Side-chain substitutions in a minibinder against sirG

The target is the GST C-terminal domain of glutathione S-transferase sirG from Leptosphaeria maculans.

Target sequence: DLWERTQVNNWLTLHTAALGATGKYWLYFSAIHPEKIPAVIEKLANNIKVQYDILERRLSEKGQKYIALPDRPTIADVANLPFVTEELALKAGLRLGDWPNLQAWSEKMLARPSVQKALSQKFRPS

Starting binder: MIDFGGKSIRELVEKLEKEGFKVVFERYDEEKDEIVRALLISKETFSVIFIFATDDGGYDVIVHN

Predicted complex (target, then binder):
Amino acid sequence: DLWERTQVNNWLTLHTAALGATGKYWLYFSAIHPEKIPAVIEKLANNIKVQYDILERRLSEKGQKYIALPDRPTIADVANLPFVTEELALKAGLRLGDWPNLQAWSEKMLARPSVQKALSQKFRPS
Amino acid sequence: MIDFGGKSIRELVEKLEKEGFKVVFERYDEEKDEIVRALLISKETFSVIFIFATDDGGYDVIVHN
């Protein structure tokens, strides 16, 4: 379906430019960088919060059970999941429960049967 | 190349640490006596790996390069 492919491409592209990018830099400065720079870490955590607001709004739409498509997960959902866990949110100073639809979505994604074949297409061992 | 052929999430995390990944968090399930979620990041490439137990008894791996 062209509409469905467009939705998936749009939300995946938004992730790579938004939560995926911000989340990776937050992880770098929080876990890797030799110096803890609180202002940078706080700014990046605030950016994560903004992205959670966007995802919460999307998942609050009537019948919108998943990020790109209303009733099934796609690669857009899979790409977001690592950055939307209670554990990561807490480390960023956020409580996932403040975004109830996003929290419910994350719990639903974590409870799913394995999708390892689809995920392995995205990993390129260097 | 990274080999994801471990039998458990704990074994995979150990392999990834040897390959230069740093553990950001692990979630331990005391009832199962197992690691059920882990997030790691590579110091060299900033690749992010998320591993989580699935309801069917296996696990999934999500990789961001």

Every structure here is computed, and the effect of each substitution is judged from the predicted interface rather than measured.

Trial 1. We begin with His64Asp, on the binder's fourth strand, where histidine lies against the target's His15, Lys24, Ala79 and Phe83. Predicted binding is essentially unchanged, so we keep the starting design. The aspartate forms a salt bridge with Lys24 but gives up His15 and Ala79, and gain and loss may cancel.

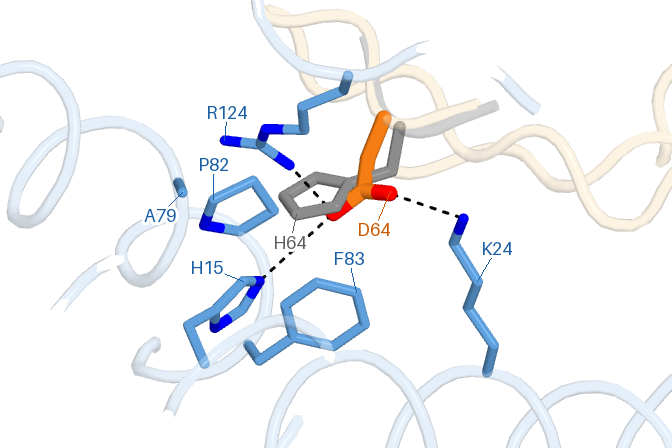
His64Asp, with the old side chain in gray, the new one in orange, and target residues including His15, Lys24 and Phe83 in blue. Here and below, any dashes link polar atoms that lie close in one sampled model; a bond that most other predictions lack is treated as absent in the text.

Trial 2. Next comes Ile41Phe/Asp55Phe/Asn65Leu. Ile41, on the second strand, touches target Leu27 and Ile32. In the loops, Asp55 meets target Ala111 and the Asn65 backbone hydrogen-bonds to target Lys24. The variant ranks about level with the running best and is set aside. Phe41 additionally reaches target Lys24 and Tyr28, Phe55 only grazes the surface, and Leu65 keeps the backbone bond. We cannot separate their effects.

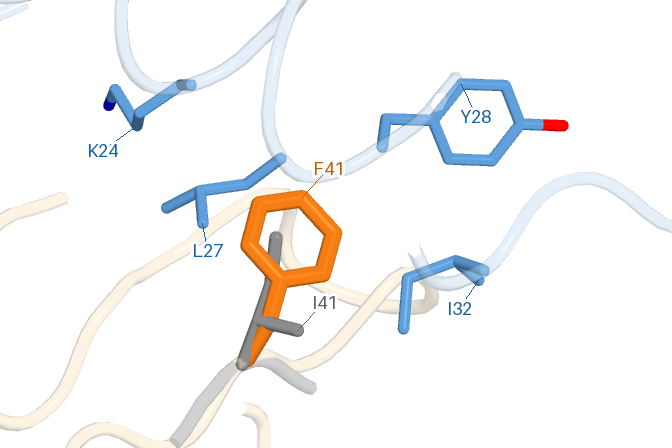
Ile41Phe beside target Lys24, Leu27, Tyr28 and Ile32.

Trial 3. Tyr59Phe removes a hydroxyl from a fourth-strand residue that has no consistent partner on the target. The prediction hardly moves, and tyrosine stays. Phenylalanine finds no partner either, which is probably why the hydroxyl matters little in this pose.

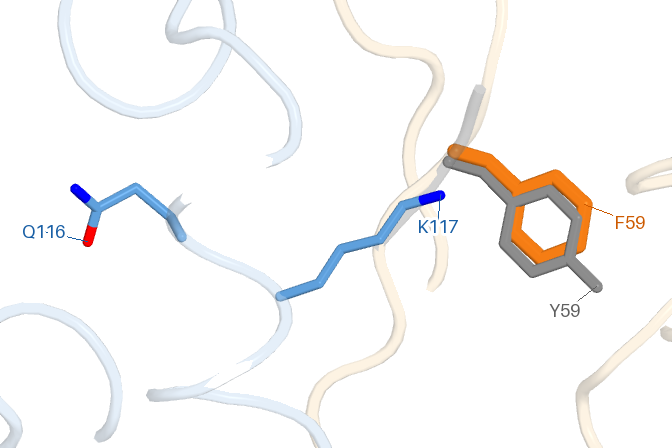
Tyr59Phe, shown with target Gln116 and Lys117.

Trial 4. Arg37Glu reverses a charge on the second strand, where arginine pairs with target Glu87 and touches Leu110. It scores about the same as the running best and is not kept. The glutamate makes only glancing contact, and binder Arg27 also loses its bridge to Glu87, suggesting that these charge pairs contribute little.

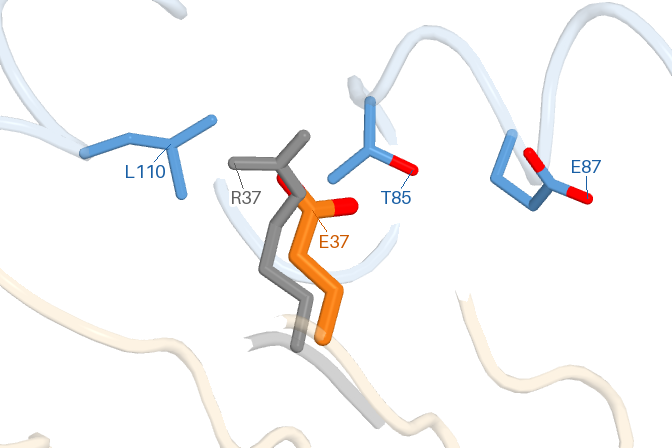
Arg37Glu near target Thr85, Glu87 and Leu110.

Trial 5. Now take Phe4Leu/Leu39Gly/Phe50Asn. Loop residue Phe4 touches target Phe123, second-strand Leu39 touches target Leu27, and third-strand Phe50 covers target Leu81, Pro82, Thr85 and Leu110. The variant comes out far behind in the prediction. The binder can no longer be placed reliably, plausibly because so much hydrophobic surface is gone, though no single substitution can be blamed.

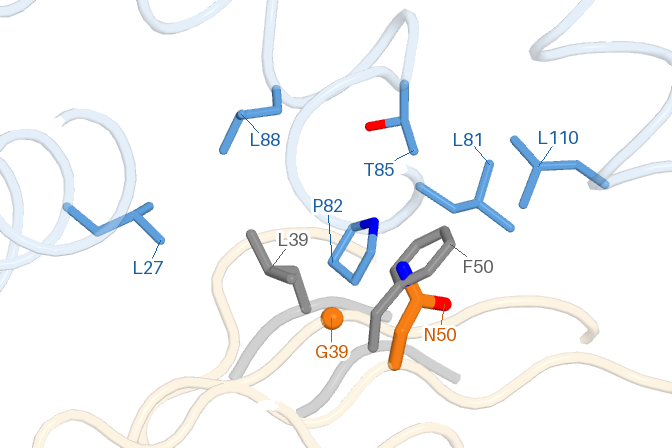
Phe50Asn and Leu39Gly, with target residues including Leu27, Leu81, Pro82 and Leu110.

Trial 6. Phe46Gly removes a third-strand ring that rests against target Tyr28. This scores above the starting design and becomes the running best. Glycine merely brushes target Lys24, so the contacts do not explain the gain; relief of crowding or backbone strain is one possibility.

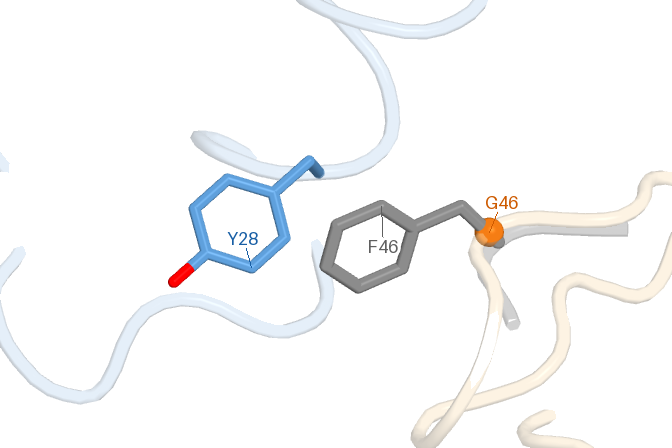
Phe46Gly beside target Tyr28.

Trial 7. With Gly46 in place, we try Arg37Lys, replacing the arginine that contacts target Glu87 and Leu110. The result is roughly a tie, and arginine stays. Lysine preserves the salt bridge and drops Leu110, which fits the idea of a tolerant position.

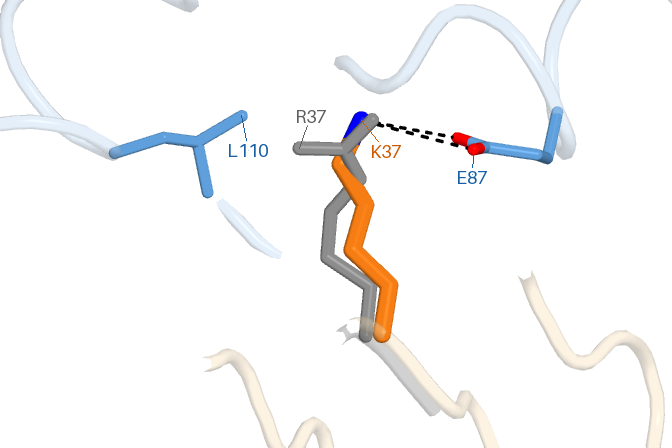
Arg37Lys with target Glu87 and Leu110.

Trial 8. Lys22Tyr changes a first-strand lysine that touches target Ala31 and Ile32 and hydrogen-bonds to the Ala31 backbone. Predicted binding is about the same, so lysine remains. Tyrosine touches both residues without the hydrogen bond, which therefore seems dispensable.

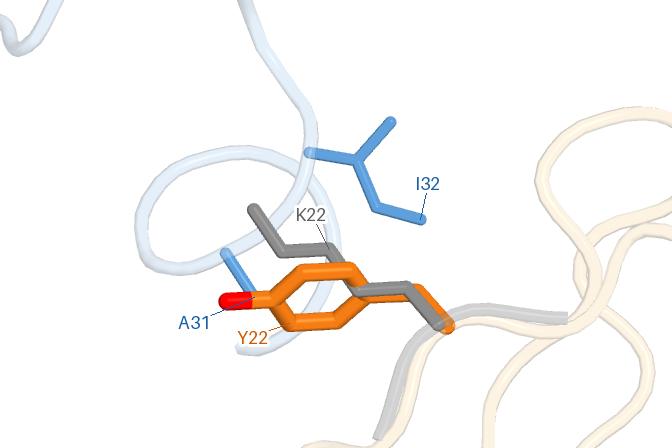
Lys22Tyr next to target Ala31 and Ile32.

Trial 9. Further along that strand, Phe25Leu replaces a ring lying against target Glu87, Leu88 and Lys91. It ranks alongside the running best and is not carried forward. The binder shifts, but leucine retains all three partners, so an aliphatic side chain can apparently do the ring's job.

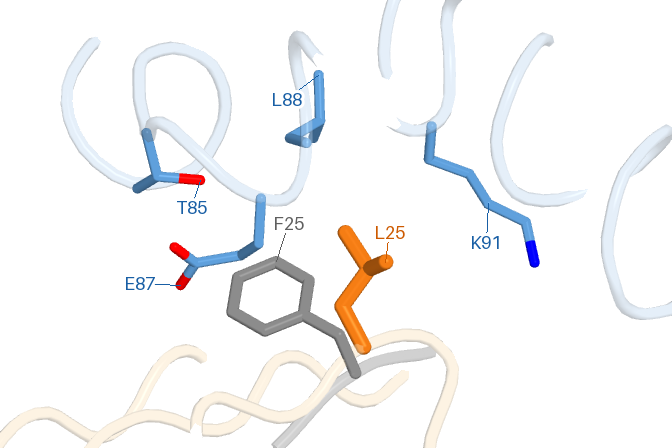
Phe25Leu among target Thr85, Glu87, Leu88 and Lys91.

Trial 10. Leu39Pro alters the second strand where leucine meets target Leu27. Predicted binding is sharply reduced. Proline makes no lasting contact, and binder Phe50 loses target Leu81. Because proline lacks an amide hydrogen and restricts the backbone, it probably distorts the sheet as well as removing a hydrophobic contact.

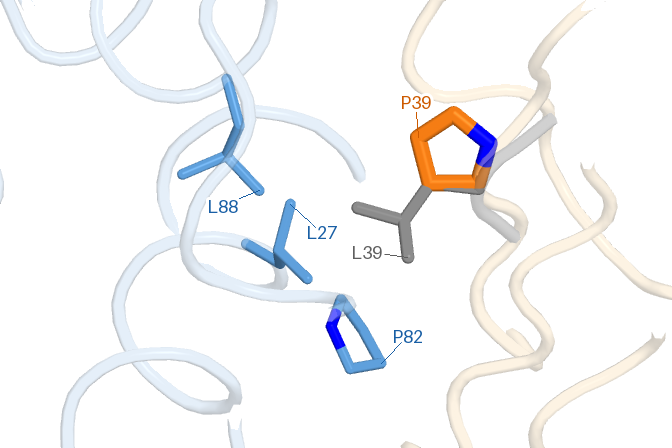
Leu39Pro with target Leu27, Pro82 and Leu88.

Trial 11. Asn65Leu now appears alone, at the binder's last residue, whose backbone hydrogen-bonds to target Lys24. It scores below the running best. That bond survives, leaving the contacts with no explanation to offer. The same substitution was part of a neutral combination in trial 2, so its cost may depend on the surrounding sequence.

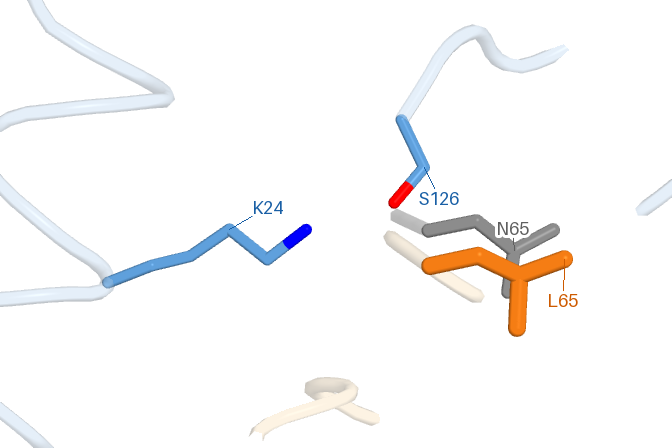
Asn65Leu with target Lys24 and Ser126.

Trial 12. Phe50Leu puts a smaller hydrophobic residue where the ring covers target Leu81, Pro82, Thr85 and Leu110. The variant comes out ahead in the prediction, and Leu50 joins Gly46 in the running best. Leucine lets go of Leu110 but holds the others, while binder Leu39 gains target Pro82. Less bulk may let the sheet settle more snugly against this patch.

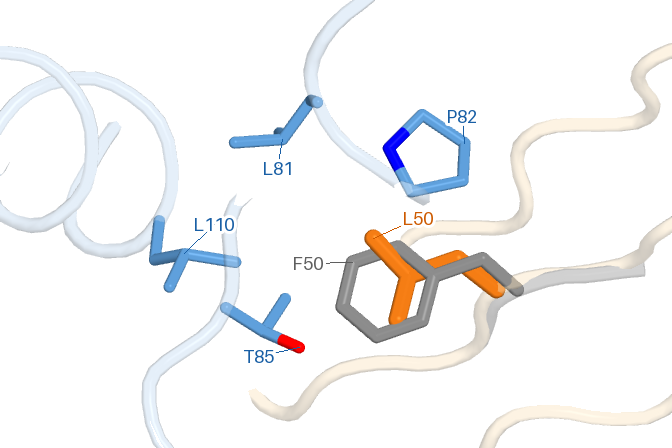
Phe50Leu facing target Leu81, Pro82, Thr85 and Leu110.

Trial 13. Phe25Gln places an amide where the ring contacts target Glu87, Leu88 and Lys91. It ranks far worse. Glutamine hydrogen-bonds to the backbone of Glu87 and Leu88 but loses Lys91. Since leucine was tolerated, the position likely needs nonpolar packing, for which these hydrogen bonds are a poor replacement.

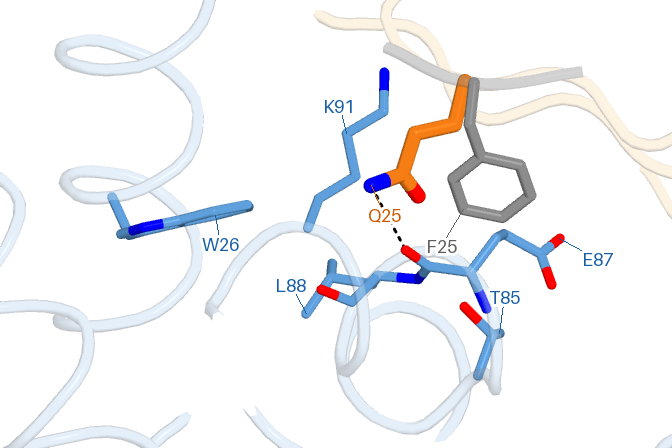
Phe25Gln with target residues including Glu87, Leu88 and Lys91.

Trial 14. Leu39Phe enlarges a side chain that now touches target Leu27, Pro82 and Leu88. Predicted binding is reduced. The ring keeps those partners, but binder Val48 loses Leu27, hinting that the extra volume disturbs the neighboring fit.

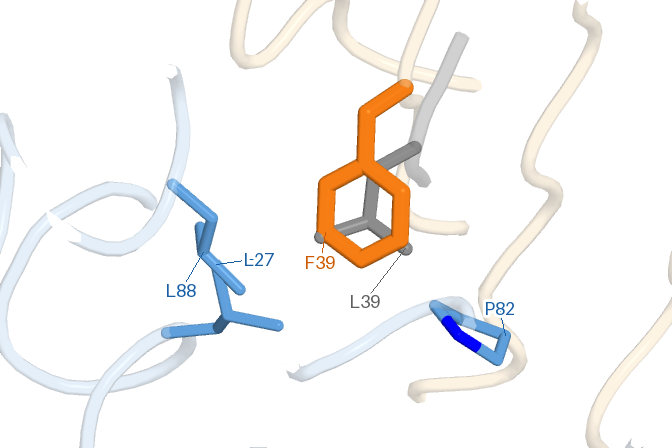
Leu39Phe among target Leu27, Pro82 and Leu88.

Trial 15. Leu50Pro replaces the third-strand leucine seated against target Leu81, Pro82 and Thr85. This one scores far below the running best. Only the Pro82 contact remains at that position, and the binder moves on the target. As at position 39, proline probably costs both packing and regular strand geometry.

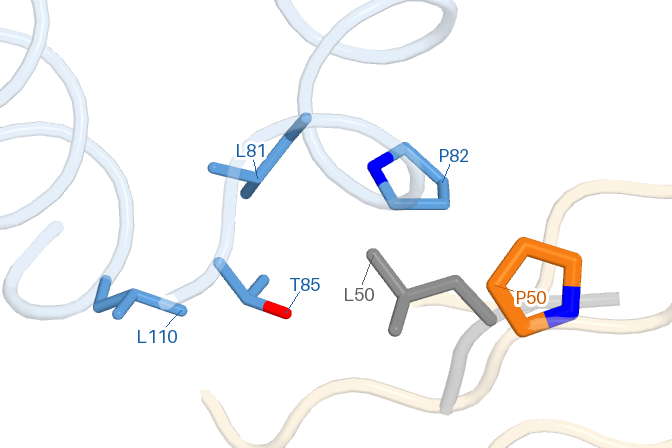
Leu50Pro facing target Leu81, Pro82, Thr85 and Leu110.

Trial 16. Asn65Arg returns us to the terminal asparagine and its backbone bond to target Lys24. The ranking is much the same, and asparagine stays. Arginine makes that same bond. Set beside leucine, it suggests a preference for a polar residue here, although the contacts cannot confirm this.

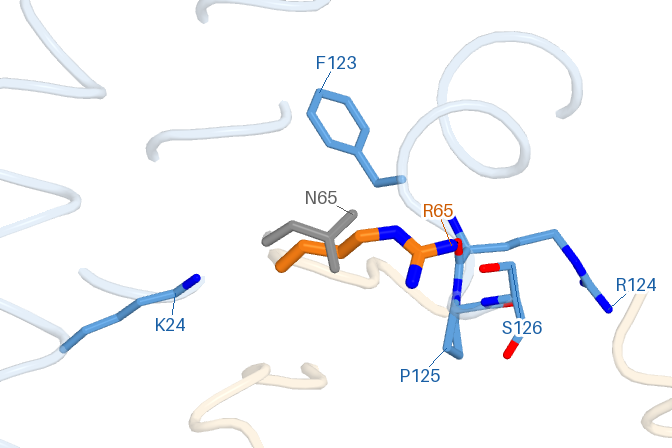
Asn65Arg with target Lys24 and the stretch from Phe123 to Ser126.

Trial 17. Gly5Arg/Gly6Ala/Asp60Val changes two loop glycines without stable target contacts, and a fourth-strand aspartate that skims target Pro113 and Ser114. Predicted binding is improved, and all three enter the running best. In a shifted pose, Arg5 meets target Phe123, Ala6 makes a backbone hydrogen bond with target Ser126, and Val60 lies against target Lys122, which also forms a salt bridge with binder Asp56. Engaging the target's C-terminal tail likely explains the gain, but the credit belongs to the set.

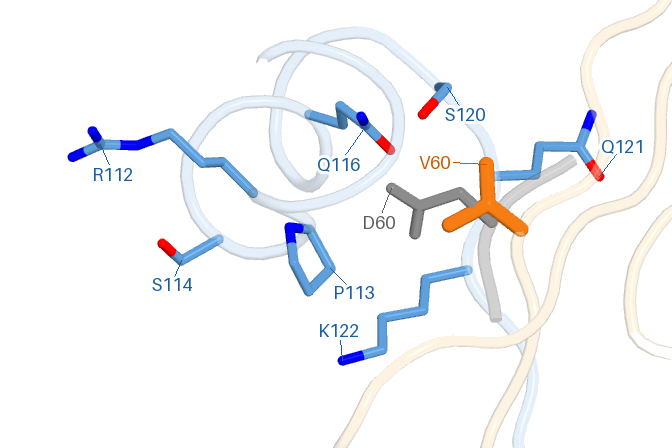
Asp60Val with target residues including Pro113, Ser114 and Lys122.

Trial 18. Tyr59Ile revisits a tyrosine that now lies against target Phe123 and shares a backbone hydrogen bond with it. The variant ranks worse than the running best. Isoleucine holds neither interaction, binder Arg5 loses Phe123, and binder Thr54 and Asp56 lose target Lys122. Hydrophobicity alone seems insufficient; the aromatic ring may help position the tail.

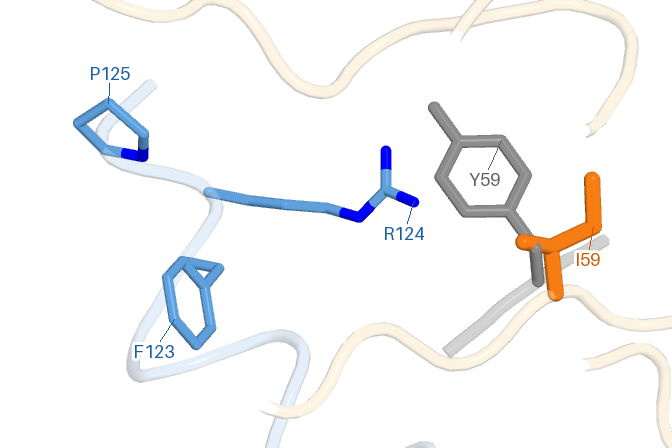
Tyr59Ile near target Phe123, Arg124 and Pro125.

Trial 19. Tyr59Glu puts a negative charge in place of the same tyrosine against target Phe123. It comes out behind in the prediction. Glutamate finds no steady partner, and binder Phe4, Arg5 and Ala6 lose contacts with the tail. This again suggests that the ring supports a wider set of interactions.

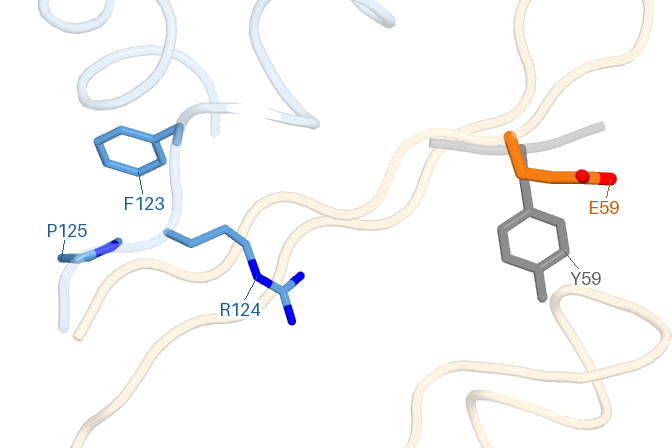
Tyr59Glu near target Phe123, Arg124 and Pro125.

The best design overall is that of trial 17, carrying Gly5Arg/Gly6Ala/Phe46Gly/Phe50Leu/Asp60Val. It ranks far better than the start, and its interface is predicted with confidence.

Final binder: MIDFRAKSIRELVEKLEKEGFKVVFERYDEEKDEIVRALLISKETGSVILIFATDDGGYVVIVHN

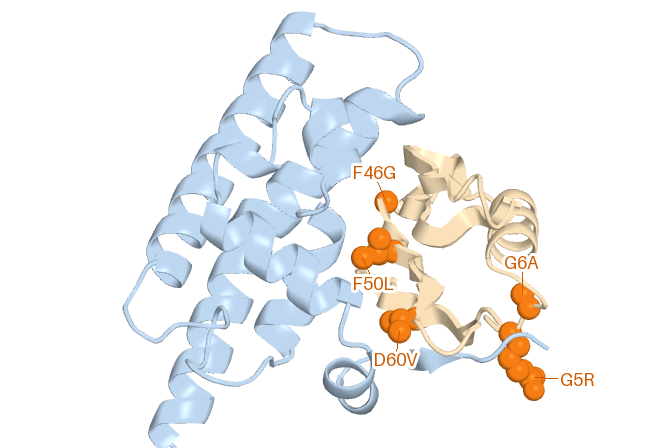
The final complex, with the target in pale blue, the binder in pale orange, and side chains that differ from the start as orange spheres.

So what does this target want from a binder? The predictions favor a sheet with a well-fitted hydrophobic face against the target's helices. Leucine is the best residue tried at binder position 39, against target Leu27, Pro82 and Leu88, and at position 50, against target Leu81 and Pro82. Position 25 favors a nonpolar side chain, phenylalanine or leucine, beside target Leu88 and Lys91. Binder Val24, Val48, Phe52 and Ile62 extend this face but were never varied, and glycine is preferred to phenylalanine at position 46.

The predictions also favor holding the target's tail. Binder Tyr59 and Val61 pair through their backbones with target Phe123 and Gln121, while binder Arg5, Ala6 and Val60, tested only together, add further contacts. Position 59 appears to want an aromatic ring, although phenylalanine was tried only before this pairing formed.

Binder positions 22, 37 and 64 tolerate the changes tried, and the salt bridges altered there make little predicted difference. What the predictions disfavor is proline at positions 39 and 50, extra bulk at either, glutamine at 25, isoleucine or glutamate at 59, and leucine introduced alone at 65.